Our target was leucine-rich repeat and calponin homology domain-containing protein 1 from the spider Caerostris darwini, in a sequence that may cover just one domain: MRRELDKAREEQELISQLREILESRLKLKLPTDLESALNDGVFLCHLANNIRANSVTCIHVPSPTVPKLTVAKCRRNADNFLEACRRLGVPNDLLCSPQDILGEQGGLVRIAITVQELTTQCSKT

Our starting binder was this nanobody: QVQLVETGGGLVQPGGSLKLSCAASGSISNTLSSGWYRQAPGKQRELVATMNGDGSTYSEDSVKGRFTISRDNAKNTVYLQMNSLKPEDTAVYYCNALIYQGTLTEYWGQGTQVTVSS

Co-folded model of the target and the binder:
């Protein structure tokens, strides 16, 4: 019981830190449902570009005529974000998977670990 | 919906300057990124400069040092200051913005012509 509560608190702290990193660097308030907000990879790609300019050169984005990205475009954004993380020095064992970004559940903690390591690598320059 | 309108294009001699404006119909303070693109006849549209929400900028090498992107949130306007213009800068210039208002959406202007010719 206590072990499960301690784990849940630690995971919620990681997710809260992920929100803080995204909102502070992008200068935006993100919706309560952070998992859905990150599913298309767009905010994550822009985070990488904030940390180092031009880290992701092609980001597929919604428009008034195409308000929802295809799964293929969301996957490409996710792959491009992860490749940028790798180039910026995030170790493979701390990289989340594309499925962590694209899935409906369970990926936010792994995304948070990746993003935290990404910001750590940036500060070592 | 946000509408973007570019102004400030025109004919200018080589070495001259122009300042383009991109006026938005609503607030641009919730902009994830904004930018200027250009398209010369027979060529693909290419990036010129971008600005992130925190105000940091990026410019393509061909214009670096000559073109400066800026914005005025109170006027809902993004600018491109173009100096030391060359004939190869001749193109239609488009602004865009990726704006978050409950959903994240990319908007484009209709473009303004810049012609650099003696």
């Amino acid at each position: 019981m206590r072990r499960e509560l301690d784990k849940a608190r630690e995971e919620q702290e990681l997710i809260s830190q992920l929100r803080e990193i995204l909102e502070s660097r992008l200068k935006l308030k993100l919706p309560t449902d952070l998992e859905s907000a990150l599913n298309d990879g767009v905010f994550l790609c822009h985070l990488a570009n904030n940390i180092r300019a031009n880290s992701v050169t092609c980001i597929h984005v919604p428009s008034p005529t195409v308000p929802k990205l295809t799964v293929a475009k969301c996957r490409r954004n996710a792959d491009n974000f992860l490749e940028a993380c790798r180039r910026l020095g995030v170790p493979n064992d701390l990289l989340c998977s594309p499925q962590d970004i694209l899935g409906e559940q369970g990926g936010l903690v792994r995304i948070a670990i990746t993003v935290q390591e990404l910001t750590t690598q940036c500060s070592k320059t | 919906q946000v509408q973007l309108v570019e102004t400030g294009g025109g004919l200018v001699q080589p070495g001259g300057s122009l300042k383009l404006s991109c006026a938005a119909s609503g607030s641009i303070s919730n902009t994830l990124s904004s930018g200027w693109y250009r398209q010369a006849p027979g060529k693909q549209r290419e990036l010129v400069a971008t600005m992130n929400g925190d105000g940091s900028t990026y410019s393509e090498d061909s214009v670096k040092g000559r073109f400066t992107i800026s914005r005025d949130n109170a006027k809902n306007t993004v600018y491109l200051q173009m100096n030391s213009l060359k004939p190869e800068d001749t193109a239609v210039y488009y602004c865009n913005a990726l704006i978050y208002q409950g959903t994240l959406t990319e908007y484009w202007g209709q473009g303004t012509q810049v012609t650099v010719s003696s």

Residues are numbered sequentially along each chain, not by an antibody scheme. All structures and binding changes came from a model's predictions of each interface, not from measurements.

The site combined helices and loops. Target Leu26, Leu28, Val42, Phe43 and His46 formed a largely hydrophobic patch, covered by the nanobody's Leu32 in CDR1 and Leu98, Tyr100 and Leu104 in CDR3. From CDR2, Asp54 met target Lys27 and Asn50, while Tyr58 rested on target Ala53 and Asn54. CDR3 residues 105 to 107 ran along the target loop from Val61 to Pro64. This nanobody was our first working design, the one against which new mutants were compared.

## Mutant 1: Asn52Tyr and Ser56Thr

We began with two CDR2 substitutions, Asn52Tyr and Ser56Thr, and predicted affinity decreased sharply. Asn52 had only grazed target Asn49 and Asn50, and Ser56 had no consistent partner. The model could not place the mutant reliably, so we had no new contacts to inspect and could not yet separate the two effects.

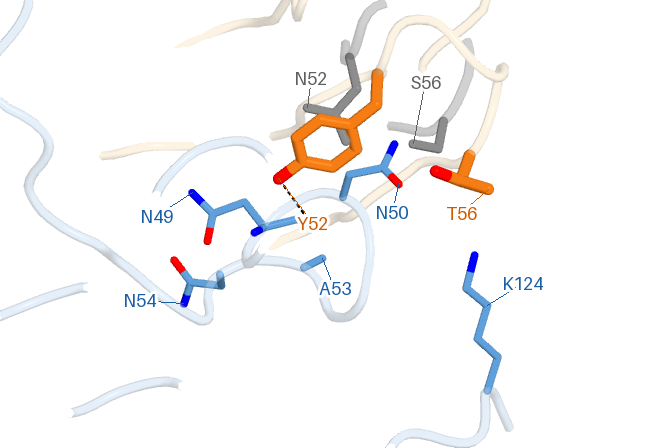
Asn52Tyr and Ser56Thr, with old side chains in gray, new ones in orange, and target residues including Asn49, Asn50, Ala53 and Asn54 in blue. These views use one predicted model apiece and draw its polar contacts as dashes; only those that persist from model to model count as bonds in the text.

## Mutant 2: Asn52Tyr and Thr103Arg

Pairing Asn52Tyr with Thr103Arg in CDR3 made the modelled interaction much weaker. Thr103 had no steady contact to lose, and no dependable binding geometry emerged. The bulky tyrosine, shared with the first mutant, was a suspect, though the added positive charge could also have mattered.

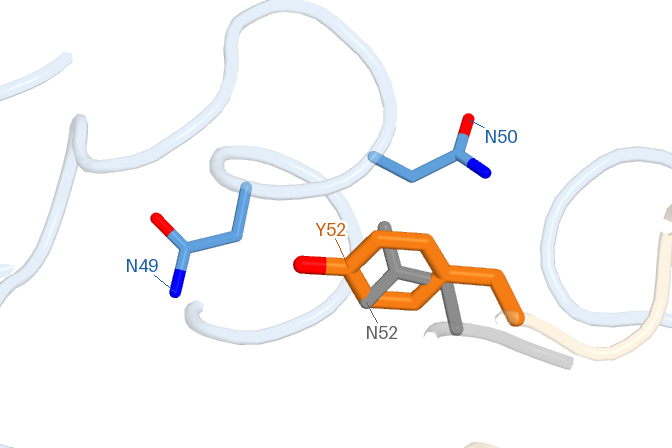
Asn52Tyr beside target Asn49 and Asn50.

## Mutant 3: Tyr58Ala

Tyr58Ala, alone in CDR2, caused a large decrease in predicted affinity. The ring had lain against target Ala53 and Asn54, and with only a methyl group left, the nanobody's placement became uncertain. That target loop probably needed a broad side chain to cover it.

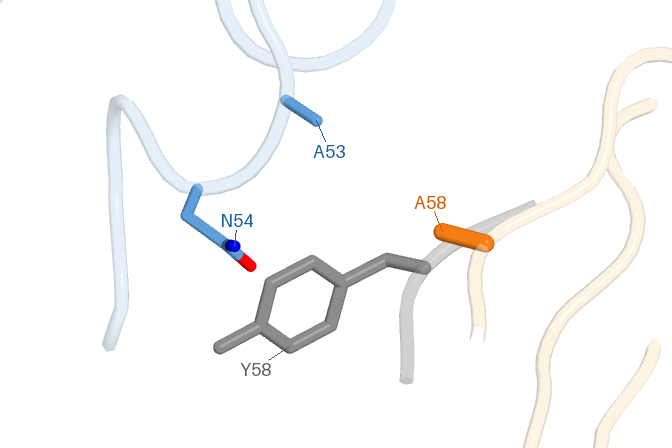
Tyr58Ala with target Ala53 and Asn54.

## Mutant 4: Asp54Thr

With Asp54Thr in CDR2, the modelled interaction got far weaker. The aspartate had packed against target Lys27 and hydrogen-bonded to target Asn50, whereas the mutant gave no trustworthy complex. Threonine is neutral and branches close to the backbone, so it may have sacrificed both the hydrogen-bond geometry and a favorable charge near the lysine.

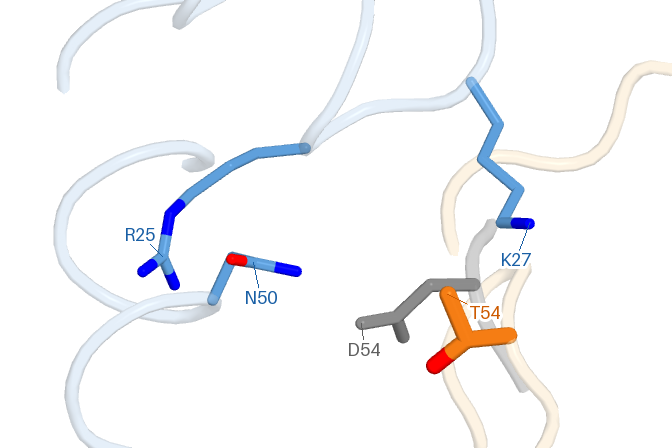
Asp54Thr with target Arg25, Lys27 and Asn50.

## Mutant 5: Leu32Ile and Asn52Tyr

Next came Leu32Ile in CDR1 together with Asn52Tyr, and predicted affinity fell steeply. Leu32 had sat among target Leu26, Leu28, Phe43 and His46. With no reliable structure, and with Asn52Tyr present again, we learned little about the isoleucine itself.

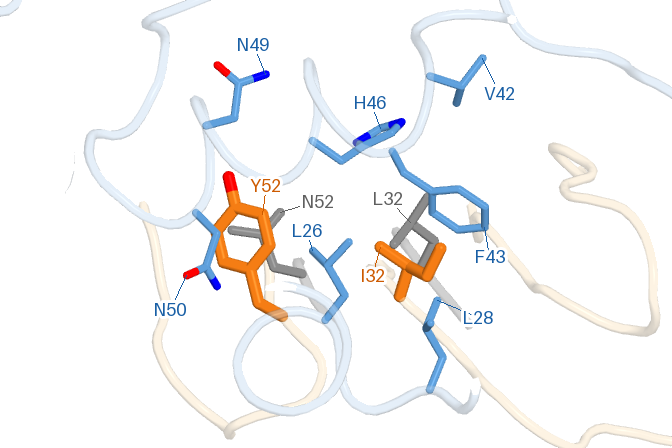
Leu32Ile and Asn52Tyr with target Leu26, Leu28, Phe43, His46, Asn49 and Asn50.

## Mutant 6: Leu32Phe and Thr105Asp

Combining Leu32Phe in CDR1 with Thr105Asp in CDR3 weakened the modelled interaction, though less severely than the earlier substitutions had. The mutant's contacts were uncertain. Phenylalanine may have crowded the hydrophobic patch, or aspartate may have been too polar where threonine had leaned on target Ser63 and Pro64.

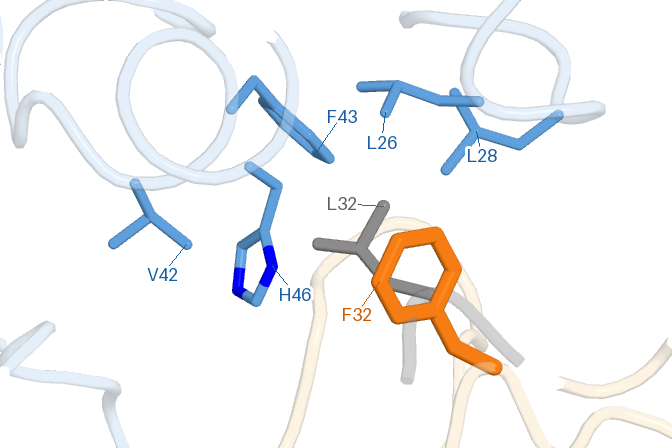
Leu32Phe with target Leu26, Leu28, Val42, Phe43 and His46.

## Mutant 7: Asn52Tyr

Here we saw Asn52Tyr by itself, and predicted affinity decreased greatly. Asparagine's light touch on target Asn49 and Asn50 gave way to a complex the model could not settle. In the starting nanobody, then, this substitution was enough to do the damage, and it could have accounted for mutants 1, 2 and 5.

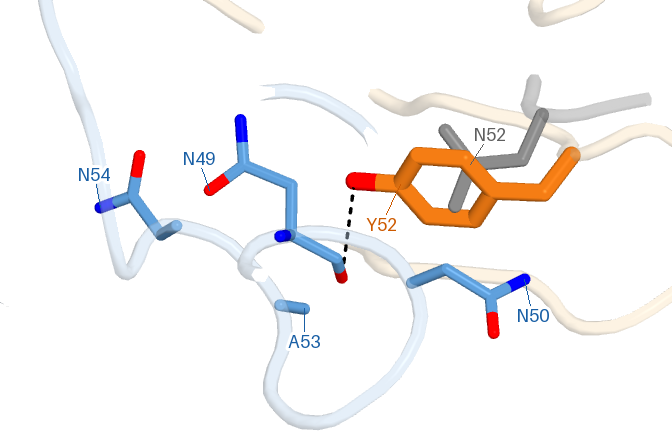
Asn52Tyr with target Asn49, Asn50, Ala53 and Asn54.

## Mutant 8: Leu104Arg

Leu104Arg in CDR3 left the modelled interaction much weaker. Leucine had covered Val42 and Phe43 on a target helix, and the arginine mutant found no convincing placement. The likely cost was pulling a charged group out of water and onto a nonpolar surface.

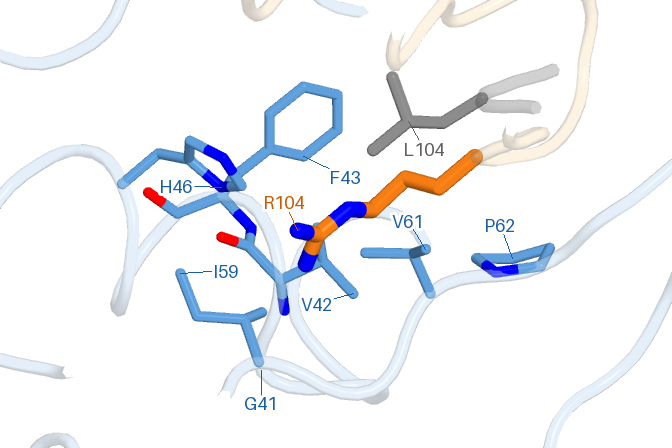
Leu104Arg laid onto the working design's pose, with target residues including Val42, Phe43, His46 and Val61.

## Mutant 9: Gly53Leu and Tyr58Lys

Two CDR2 substitutions, Gly53Leu and Tyr58Lys, brought another large drop in predicted affinity. Gly53 had just brushed target Leu26 and Lys27, and there may have been little room for a side chain. Lysine, meanwhile, removed the ring whose loss had been costly in mutant 3. No reliable structure emerged, and either substitution could have been responsible.

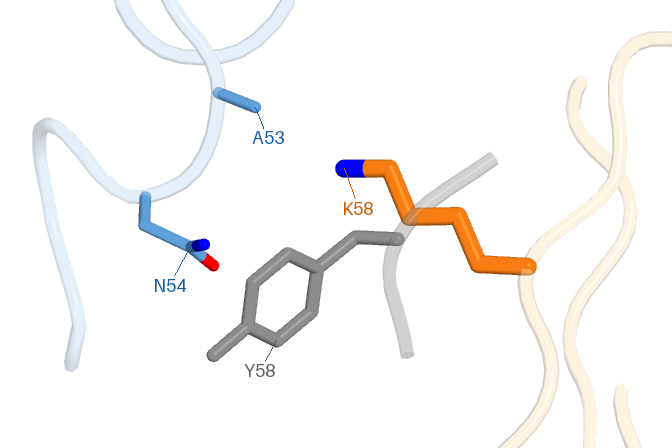
Tyr58Lys with target Ala53 and Asn54.

## Mutant 10: Leu104Pro

After Leu104Pro in CDR3, predicted affinity was essentially unchanged. Proline rested on target Val42 and Phe43 as leucine had, although the nanobody's Leu32 lost its contact with target Leu26. Set beside the arginine result, this suggested that nonpolar character mattered more here than exact shape. The starting nanobody remained the working design.

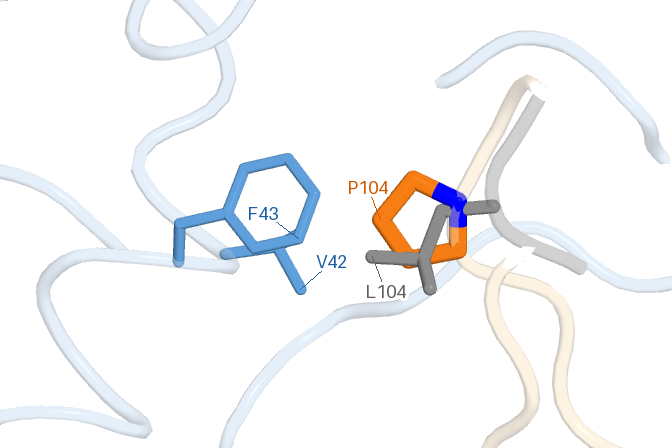
Leu104Pro beside target Val42 and Phe43.

## Mutant 11: Ser33Val and Leu104Pro

When Ser33Val in CDR1 accompanied Leu104Pro, the modelled interaction got stronger. Serine had scarcely reached target His46, while valine packed against it. Proline kept the same partners, and binder Leu32 again lost target Leu26. Since proline alone had been neutral, the gain pointed to valine, plausibly through added nonpolar surface against the histidine ring. Both substitutions entered the working design.

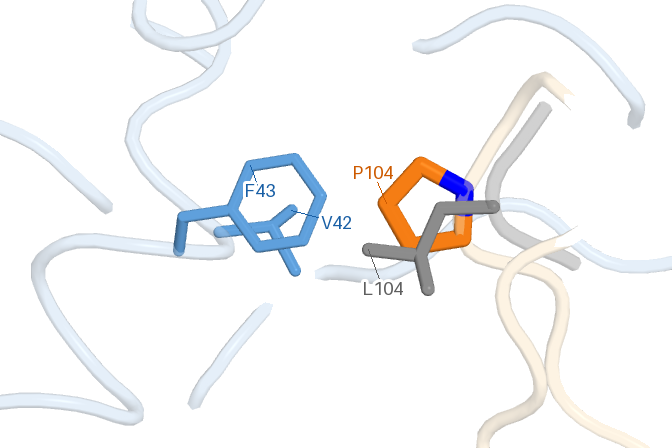
The Leu104Pro substitution of this pair, with target Val42 and Phe43.

## Mutant 12: Gly53Glu

On that new background, Gly53Glu in CDR2 decreased predicted affinity sharply. Glycine had lightly touched target Leu26 and Lys27, so you might have expected glutamate to form a salt bridge with the lysine. Instead, the model lost any clear binding geometry. As with leucine in mutant 9, the loop may have needed glycine's small size or backbone freedom.

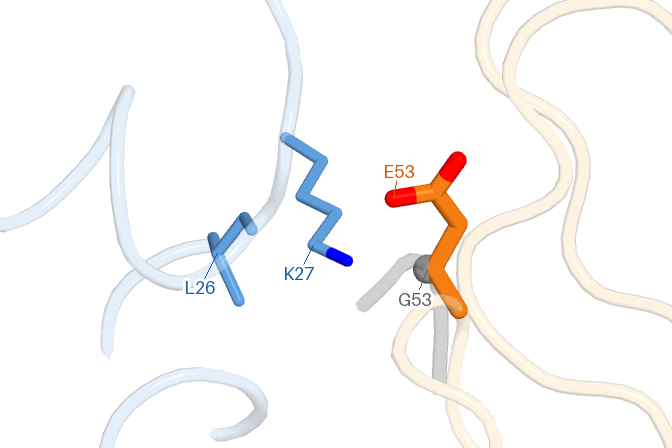
Gly53Glu beside target Leu26 and Lys27.

## Mutant 13: Leu32Ile

Leu32Ile returned on its own, and predicted affinity increased. Isoleucine touched target Leu28, Phe43 and His46, exactly as leucine had in the working design, so the contacts did not explain the gain. Its different branching may have fitted more snugly, a benefit that Asn52Tyr or the different background could have hidden in mutant 5. Ile32 was carried forward.

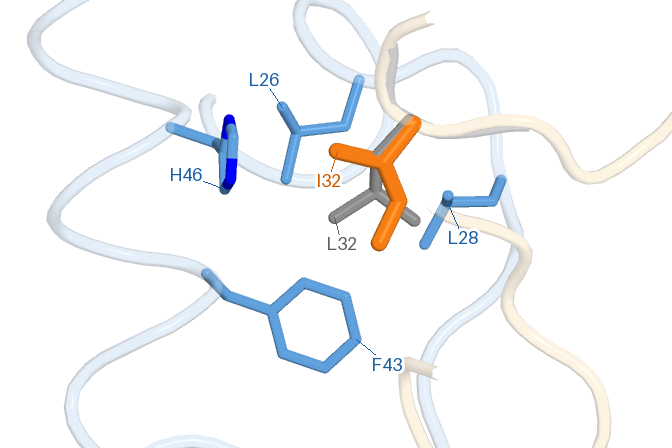
Leu32Ile with target Leu26, Leu28, Phe43 and His46.

## Mutant 14: Asn52Tyr and Ser56Thr

The opening pair, Asn52Tyr and Ser56Thr, was applied to the updated working design, and the modelled interaction became far weaker. Asn52 had still skimmed target Asn49 and Asn50, and Ser56 now lay just within reach of target Asn50. The mutant could not be positioned with confidence, so the accumulated substitutions had not made this pair acceptable.

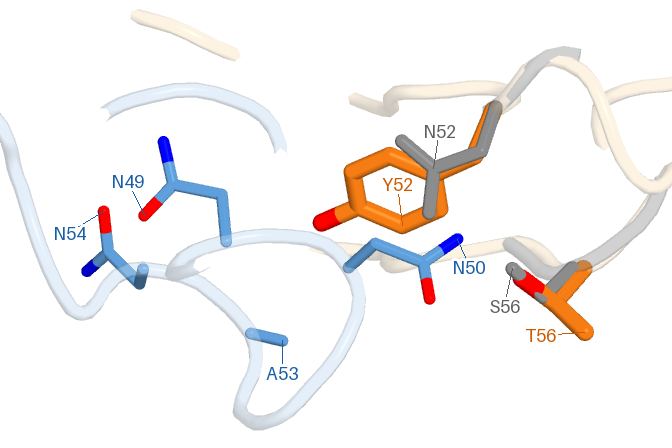
Asn52Tyr and Ser56Thr laid onto the working design's pose, with target Asn49, Asn50, Ala53 and Asn54.

## Mutant 15: Thr31Glu and Asn52Gly

Thr31Glu in CDR1 with Asn52Gly in CDR2 greatly decreased predicted affinity. Threonine's faint contact with target Leu26 disappeared, as did asparagine's with target Asn49 and Asn50, and neither replacement engaged the target consistently. Such small losses hardly explained so large an effect. The new charge or a looser CDR2 may have contributed.

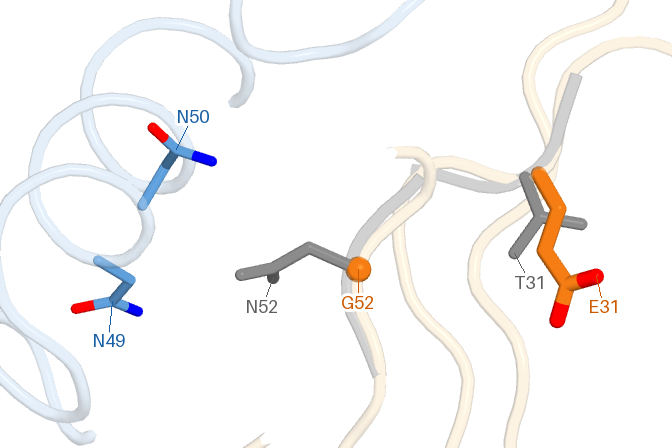
Asn52Gly and Thr31Glu with target Asn49 and Asn50.

## Mutant 16: Ile28Thr and Asn52Tyr

Ile28Thr in CDR1 came together with Asn52Tyr, and the modelled interaction got stronger, so both were kept. Where asparagine had made only glancing contact, tyrosine packed against target Leu26, His46, Asn49 and Asn50 and hydrogen-bonded to His46. A ring with a polar tip plausibly suited that mixed surface. Binder Ser56 gained a hydrogen bond to target Asn50, while binder Val33 lost its packing with target His46 and binder Tyr100 lost target Leu28.

Why was tyrosine accepted here? Compared with mutant 14, this one retained Ser56 and carried Thr28. Serine's hydrogen bond may have helped, but Ser56 had not been enough in mutant 7. Binder position 28 had no steady target contact before or after, so any contribution was presumably indirect. The credit belonged to the combination, on this background.

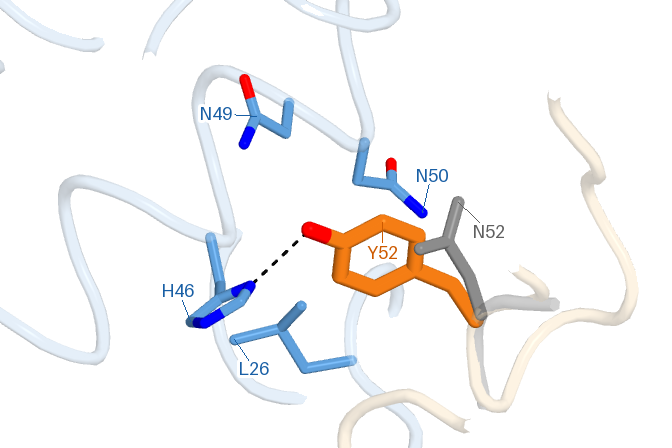
Asn52Tyr with target Leu26, His46, Asn49 and Asn50.

## What the predictions favored

The best design overall was mutant 16, carrying Ile28Thr, Leu32Ile, Ser33Val, Asn52Tyr and Leu104Pro: QVQLVETGGGLVQPGGSLKLSCAASGSTSNTIVSGWYRQAPGKQRELVATMYGDGSTYSEDSVKGRFTISRDNAKNTVYLQMNSLKPEDTAVYYCNALIYQGTPTEYWGQGTQVTVSS

Its interface was modelled with confidence, and its predicted affinity was far higher than that of the starting nanobody.

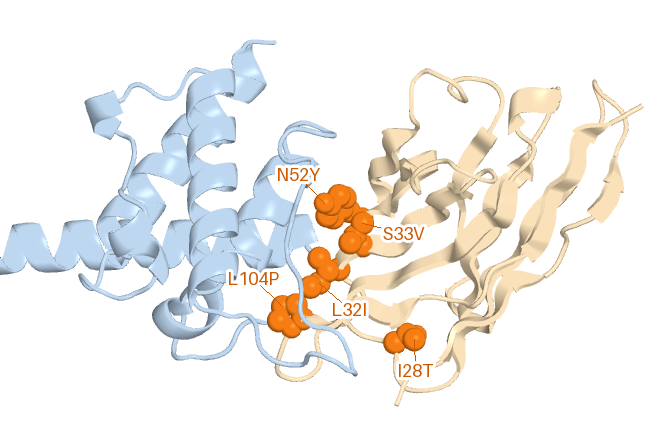
The whole final complex, with the target in pale blue, the nanobody in pale orange, and side chains that differ from the start as orange spheres.

So what did this target want? Over its hydrophobic patch, the predictions favored compact nonpolar side chains: isoleucine at binder position 32, against target Leu28, Phe43 and His46, and leucine or proline at 104, against target Val42 and Phe43. Valine at binder position 33 helped when introduced, although its packing did not persist.

In CDR2, they favored glycine at 53, aspartate at 54 facing target Lys27 and Asn50, and tyrosine at 58, which covered target Ala53 and Asn54 and hydrogen-bonded to the latter in the final complex. Tyrosine at binder position 52 was favored only in the company of Thr28, Ile32, Val33, Ser56 and Pro104.

CDR3 supplied the rest, with Leu98 on target His46 and Val61, Tyr100 on target Phe43, and residues 105 to 107 along the target loop, where binder Glu106 shared a backbone hydrogen bond with target Pro62. None of these binder positions was varied alone, so their preferences remained open.

The predictions argued against arginine at binder position 104, a large side chain at 53, threonine in place of Asp54, and removing the ring at 58. They also argued against judging a substitution on one background alone, because the same tyrosine appeared in several very weak modelled interactions and in the strongest.